# Mutating a helical minibinder against a CRAL-TRIO domain protein

The target is a CRAL-TRIO domain-containing protein from Chloroflexota, and the sequence used here may be just one domain of it. The site combines an exposed helix face with a neighboring loop and the start of another helix.

Target sequence: MGLSVDWGNIEETFIVVKLDLRWSYDDYQQAIALVLQGIRSKNHPVDVIIDVRKAMSNPPNLIGICRDAITKFSHFDTRIVVISNSLFWQTLYSTVQRMMPNMVVDICFTASVDESYTLIEEAQERRRHNHDNNNMARLN

Starting binder, 64 residues: SERERRILRVARRLEAFLEELDAAGALDEYSTEELDRAFERFARRHGISREEVERGLRELARRR

Backbone model:
């Protein structure tokens, strides 16, 4: 499969997707199913890192694939971190977002693997802080 | 500012260029690297650095 899908840590709080040199629509369909299964399998939010740095070829209907992914992720409290230093990938995201103005998905771009982990931790820490505050408010 | 408006105009033109390639069925005829270089060259021709247009694209996405 031209995409790999793995848990990013032992705690299984985020998933890492890596695009290979060439990937197909069928590869995408298999990968997104695994990612969504992983998200649904937990009673806590699961974030996603998508590493597109090795992708060299674009499958047909890439915009449609991006729109499908955004639609599917819009149902979850999930941060998506894209690892890329490509102006093309940023332009693609901006273009797709313009086509889908009513879809709100937390998507961040970074060129650094280390920063990608930091961005995931920030989202998870924010949720822990919000959860603790809500519990304290309910006890009062 | 006038510079920020120029940056956003160039970012919007990159979006339009990508849409034109997609509509022509040409998007999968080029490698990601070829497209990236073409987009950066386009921005430079309009006096906008890669970093500036990346900020512009993020700002356009944020506004939507």
């Amino acid at each position: 499969m031209g995409l790999s899908v793995d848990w990013g840590n032992i705690e299984e709080t985020f998933i890492v997707v890596k695009l290979d040199l060439r990937w197909s629509y069928d590869d995408y369909q298999q990968a997104i199913a695994l990612v969504l299964q992983g998200i649904r399998s937990k009673n806590h939010p699961v974030d996603v890192i998508i590493d597109v740095r090795k992708a060299m070829s674009n499958p047909p209907n890439l915009i449609g694939i991006c729109r499908d992914a955004i639609t599917k992720f819009s149902h979850f409290d999930t941060r998506i971190v894209v690892i890329s230093n490509s102006l093309f990938w940023q332009t693609l995201y901006s273009t797709v977002q313009r086509m889908m103005p009513n879809m709100v998905v937390d998507i961040c771009f970074t060129a650094s693997v280390d920063e990608s982990y930091t961005l995931i931790e920030e989202a998870q820490e924010r949720r822990r802080h919000n959860h603790d505050n809500n519990n304290m408010a309910r006890l009062n | 500012s006038e510079r920020e408006r120029r940056i956003l105009r160039v970012a919007r033109r990159l979006e339009a260029f990508l849409e034109e390639l997609d509509a022509a069925g040409a998007l999968d005829e080029y490698s990601t690297e070829e497209l990236d270089r073409a987009f950066e060259r386009f921005a430079r021709r309009h006096g906008i650095s890669r970093e500036e247009v990346e900020r512009g694209l993020r700002e356009l996405a944020r506004r939507r």

The target helix runs from hydrophobic L87 and F88, past T91, S94 and T95, to R98 and M99. Beside it lies the target segment from A55 to I63. The binder meets this surface with three helices.

All structures and outcomes here are computed rather than measured, reflecting how a structure prediction model rates each variant's interface. Each mutant is compared with the parent sequence, meaning the best design up to that point.

## 1. E15P and L18F

Together, E15P and L18F come out behind in the prediction. In binder helix 1, E15 hydrogen-bonds to target S94 and forms a salt bridge with target R98. Proline does neither and tends to distort helices. F18 keeps the leucine's packing partners and adds target T95, while binder D36 loses hydrogen bonds to target S86 and F88. The proline is a natural suspect, but the larger ring could also unsettle the fit. Neither mutation is kept.

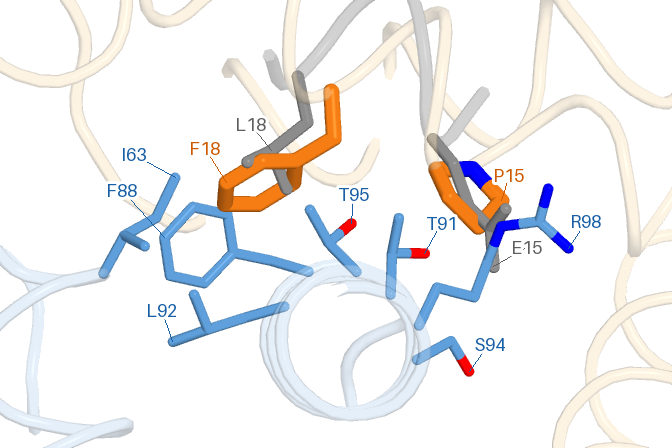
L18F and E15P, with old side chains in gray, new ones in orange, and target residues including I63, F88, S94 and R98 in blue. Throughout, dashed lines are the polar contacts of just the one model drawn; some don't hold up in repeat predictions, and the text doesn't count them.

## 2. D36E and E40L

The helix 2 mutations D36E and E40L leave the prediction about level. Like the aspartate, E36 hydrogen-bonds to target S86 and the backbone of L87 and F88, where the start of the helix offers amide groups well suited to a carboxylate. L40 rests against target L87, which the glutamate only grazed, but some packing is lost elsewhere. The parent sequence stands.

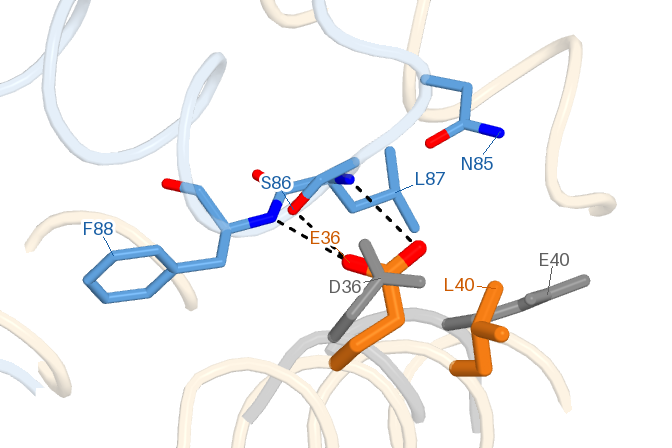
D36E and E40L beside target N85, S86, L87 and F88.

## 3. D22E and E54Y

The mutant carrying D22E and E54Y comes out ahead in the prediction. In binder helix 3, E54 hardly reached the target, whereas the tyrosine lies against target L87 and Q90 and hydrogen-bonds to the S84 backbone. Binder R58 also gains contact with target Q90. E22 touches target I63, as the aspartate did. The tyrosine's broader surface is a plausible explanation, although the two effects are not separated. Both mutations enter the parent sequence.

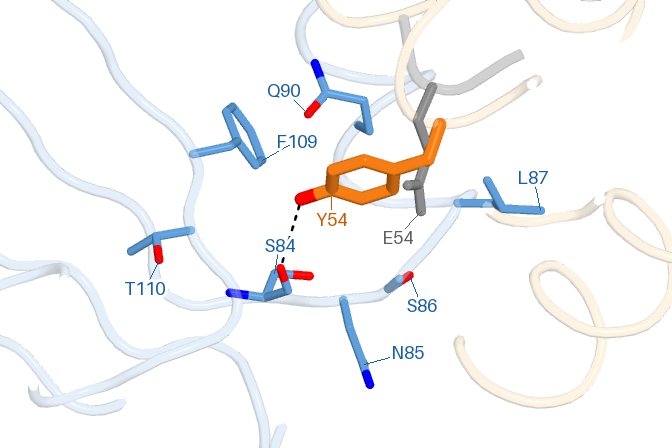
E54Y with target residues including S84, L87 and Q90.

## 4. Y54S and R58E

Combining Y54S with R58E makes little predicted difference. Serine gives up the tyrosine's packing and backbone hydrogen bond but bonds to target Q90 instead, while E58 largely loses the arginine's contact with that glutamine. Binder L27 gains a backbone hydrogen bond to target N58. The new polar contacts may offset the losses, so a ring at binder position 54 seems dispensable. The parent sequence keeps Y54 and R58.

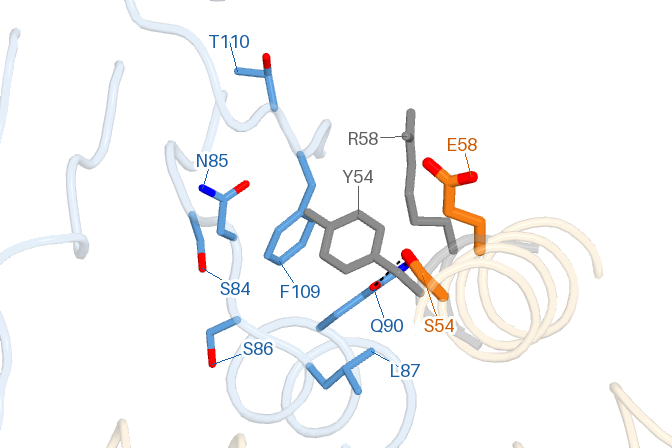
Y54S and R58E near target S84, L87 and Q90.

## 5. L18G, E33I and E40M

L18G, E33I and E40M are expected to hurt badly. The model cannot place this mutant reliably, so only the old contacts offer clues. Binder L18 sits among target I63, F88, T91 and L92, whereas binder E33 and E40 are peripheral. Glycine removes that central hydrophobic side chain and favors helices poorly, making it the likeliest cause. All three are dropped.

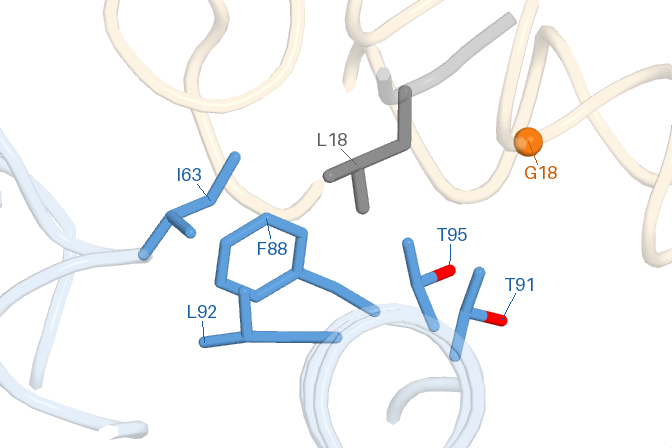
L18G amid target I63, F88, T91, L92 and T95.

## 6. L14I, E19K and F39Y

With L14I, E19K and F39Y, the binder falls far behind in the prediction, and its position on the target becomes uncertain. Lysine puts a positive charge where binder E19 paired with target R98. Tyrosine adds a hydroxyl where binder F39 nestled against target L87, F88 and T91. Binder L14 only brushes target T91, but a beta-branched replacement could disturb helix 1. Any of these might contribute, and none is retained.

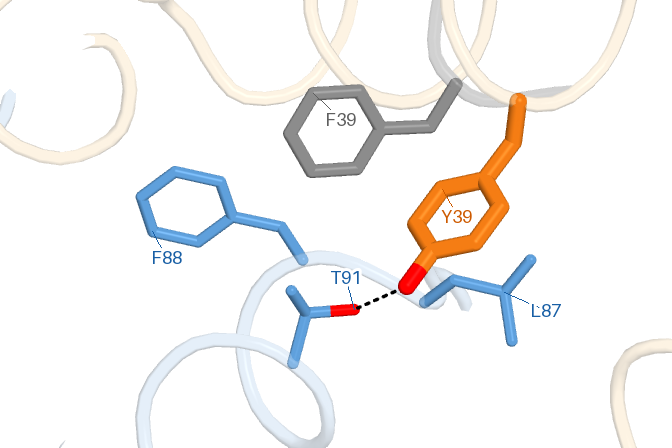
F39Y next to target L87, F88 and T91.

## 7. L14I and D28E

Pairing L14I with D28E brings a large predicted loss, with no dependable binding geometry. In the parent sequence, loop residue D28 touches target P60 and binder L14 makes little contact, so the contacts do not explain such a response to conservative changes. L14I also appears in the previous mutant, which raises suspicion without isolating it. The parent sequence is unchanged.

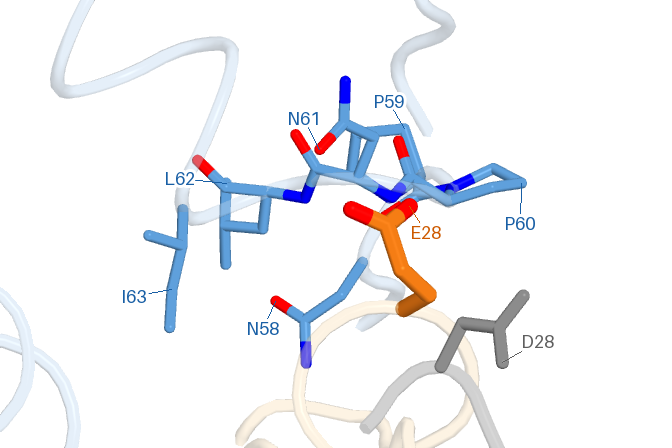
D28E, with the mutant laid onto the earlier design's pose, beside target N58 through I63.

## 8. L35W and R64W

Introducing L35W and R64W puts the mutant well behind in the prediction, without a trustworthy placement. Binder L35, in helix 2, lies against target F88, and the terminal R64 hydrogen-bonds to target S94 while touching Q97 and R98. Tryptophan may be too bulky at the first position and a poor substitute for those polar contacts at the second. Both are discarded.

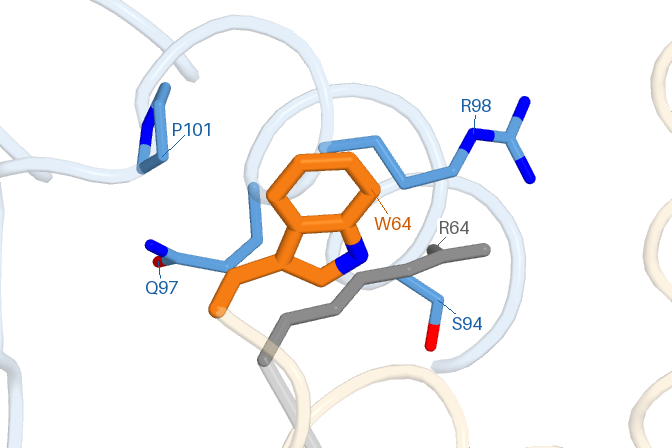
R64W near target S94, Q97, R98 and P101.

## 9. L14N and D36E

L14N with D36E is expected to be roughly neutral. N14 sits more closely against target T91 than the leucine did. E36 preserves the hydrogen bonds to target S86 and L87 and adds one to the F88 backbone, while binder L18 loses touch with target I63. Binder position 14 apparently need not be hydrophobic, so any trouble with isoleucine may concern its shape. Neither change is adopted.

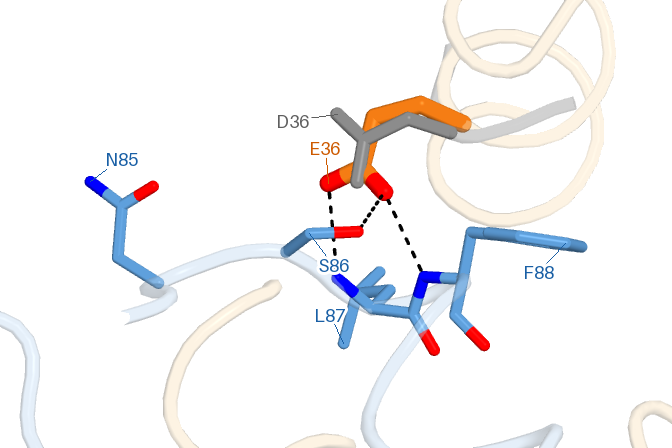
D36E alongside target N85 through F88.

## 10. E15D, L57Q and R64L

The combination of E15D, L57Q and R64L is expected to hurt. D15 still bonds to target S94 and R98, but the shorter side chain no longer packs against S94 or T95. In binder helix 3, Q57 trades packing against target Q90 and T91 for a hydrogen bond to T91 and contact with S94. L64 loses the arginine's hydrogen bonds to target S94. The new contacts seem not to repay these losses, and the parent sequence stays.

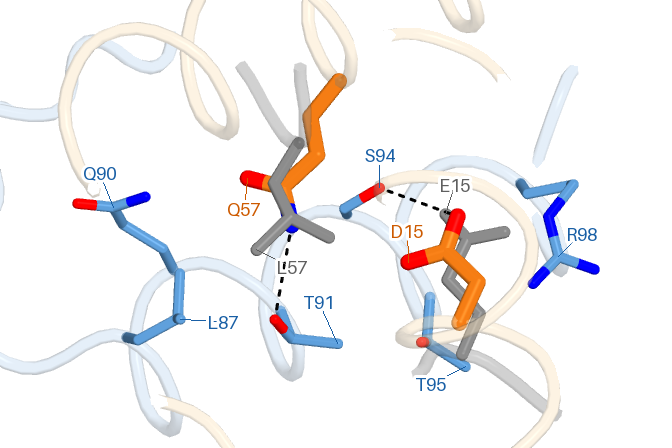
E15D and L57Q with target Q90, T91, S94, T95 and R98.

## 11. E15R, L18M and R58I

E15R, L18M and R58I together come out far behind in the prediction, and no reliable complex emerges. Arginine replaces an acidic partner of target R98, probably turning attraction into repulsion. Methionine may also fit the hydrophobic patch less snugly than binder L18, and isoleucine may not reach target Q90 as binder R58 does. None goes forward.

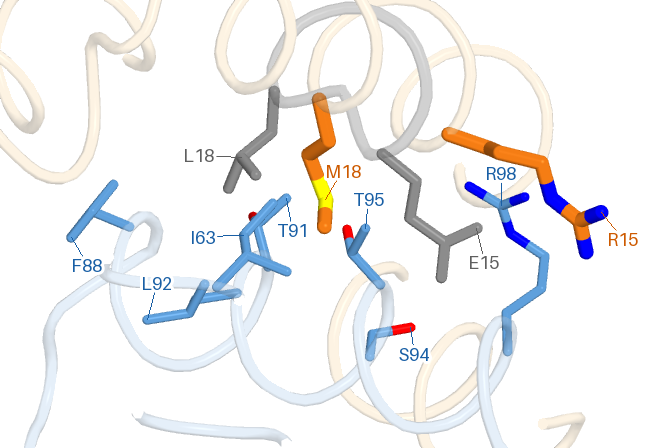
L18M and E15R, with the mutant superposed on the earlier design's pose, near target I63, F88, S94 and R98.

## 12. R50I and R58K

The prediction scarcely moves with R50I and R58K. In helix 3, binder R50 hydrogen-bonds to the backbone of target N85 and touches L87, whereas isoleucine makes no consistent contact. K58 lies against target Q90 as the arginine did. The contacts of binder R50 therefore appear to contribute little. The parent sequence retains both arginines.

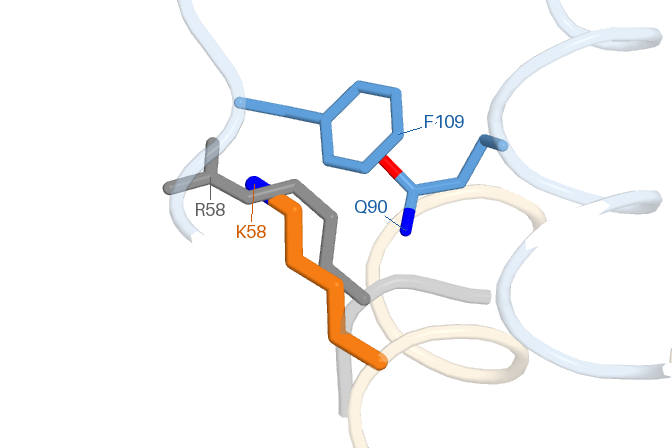
R58K beside target Q90 and F109.

## 13. D28A, T32V and V53M

D28A, T32V and V53M are expected to help. At the start of binder helix 2, valine gives up the threonine's side-chain hydrogen bonds to target M56 and N58 but keeps the backbone pairing with M56. It packs against target M56 and W89, where threonine met M56 and F88. A28 still touches target P60, and M53 still touches target L87. Elsewhere, binder E22 gains hydrogen bonds to the backbone of target L62 and I63.

Nonpolar side chains may suit these hydrophobic neighbors better and let the binder settle differently, though no single mutation can be credited. All three join the parent sequence.

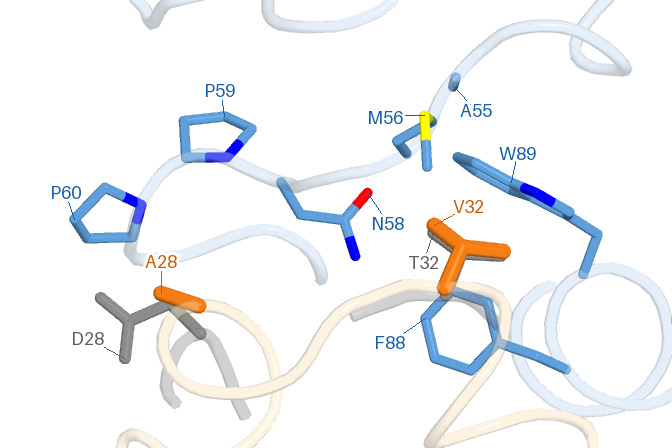
T32V and D28A with target M56, N58, P60, F88 and W89.

## 14. E15R, E22K and L60M

A large predicted setback follows from E15R, E22K and L60M. R15 loses the hydrogen bond to target S94 and faces R98 with a like charge in place of a salt bridge. K22 still touches target I63 but cannot accept hydrogen bonds from the backbone there. Binder position 60 makes little contact either way, so the charge reversals are the probable cause. The mutant is set aside.

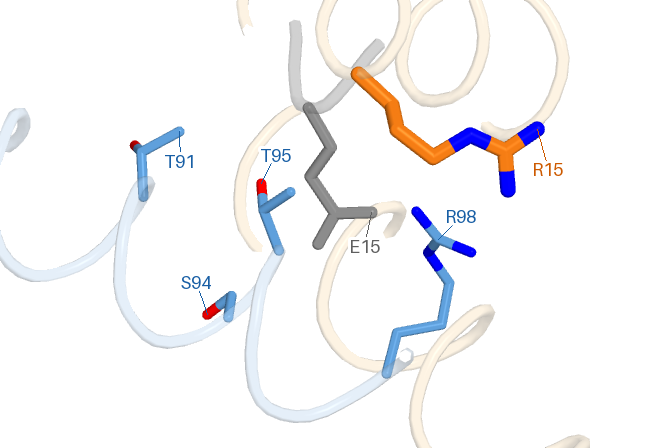
E15R opposite target T91, S94, T95 and R98.

## 15. L18F, A28Q and F39L

The mutant with L18F, A28Q and F39L trails far behind in the prediction and cannot be positioned with confidence. Binder L18 and F39 both contact target F88 and T91, so swapping their side chains preserves hydrophobicity but probably spoils the matching shapes. Glutamine in place of the small alanine beside target P60 could contribute too. The parent sequence is kept.

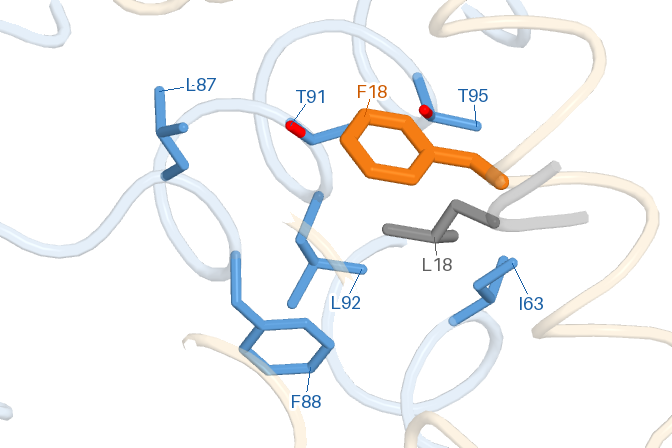
L18F, with the mutant overlaid on the earlier design's pose, among target I63, F88, T91 and L92.

## 16. E19S, E22L and L57I

E19S, E22L and L57I are expected to hurt substantially. S19 hardly reaches target T95 and M99, which the glutamate covered. L22 stays against target I63 but forfeits the backbone hydrogen bonds to L62 and I63, and binder L18 loses its contact with that isoleucine. I57 retains the leucine's packing against target Q90 and T91, pointing to the helix 1 changes as the likelier problem. None is carried forward.

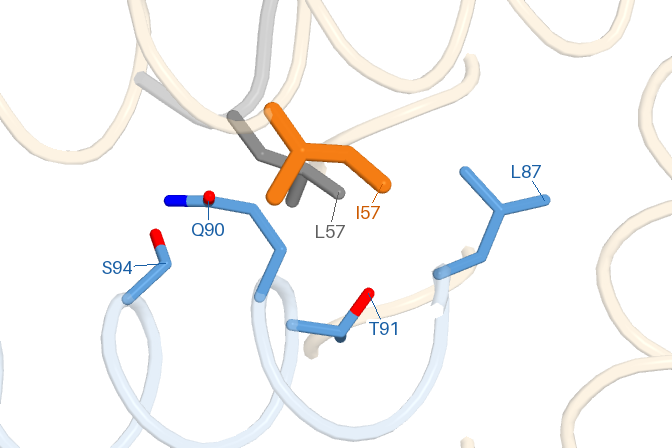
L57I near target L87, Q90, T91 and S94.

## What this target wants from a binder

The best design carries D22E, D28A, T32V, V53M and E54Y. It comes out ahead of the start in the prediction, with a confidently modelled interface.

Final sequence: SERERRILRVARRLEAFLEELEAAGALAEYSVEELDRAFERFARRHGISREEMYRGLRELARRR

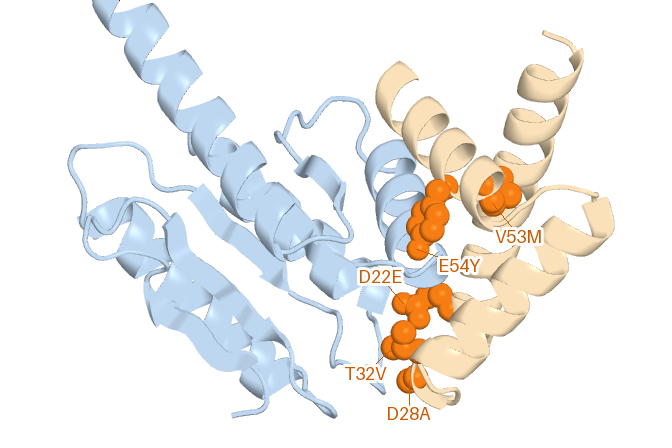
The whole final complex, with the target pale blue, the binder pale orange, and side chains that differ from the start as orange spheres.

The predictions favor a closely fitted hydrophobic center, with binder L18, L35, F39 and L57 covering the patch around target L87, F88 and T91. At the edges, they favor the combination of A28 against target P60, V32 against target M56 and W89, and M53 against target L87.

Around that center, they favor acidic side chains: binder E15 for target S94 and R98, E19 near target T95 and M99, E22 for the backbone of target L62 and I63, and aspartate or glutamate at position 36 for the start of the target helix at L87. Binder positions 50 and 54 appear more forgiving.

Because the mutations come in groups, individual preferences remain inferences. With that caution, the predictions argue against positive charge at binder positions 15, 19 and 22, proline or glycine within helix 1, isoleucine at 14, loss of the carboxylate at 22, and changes of size or shape at 18, 35 and 39.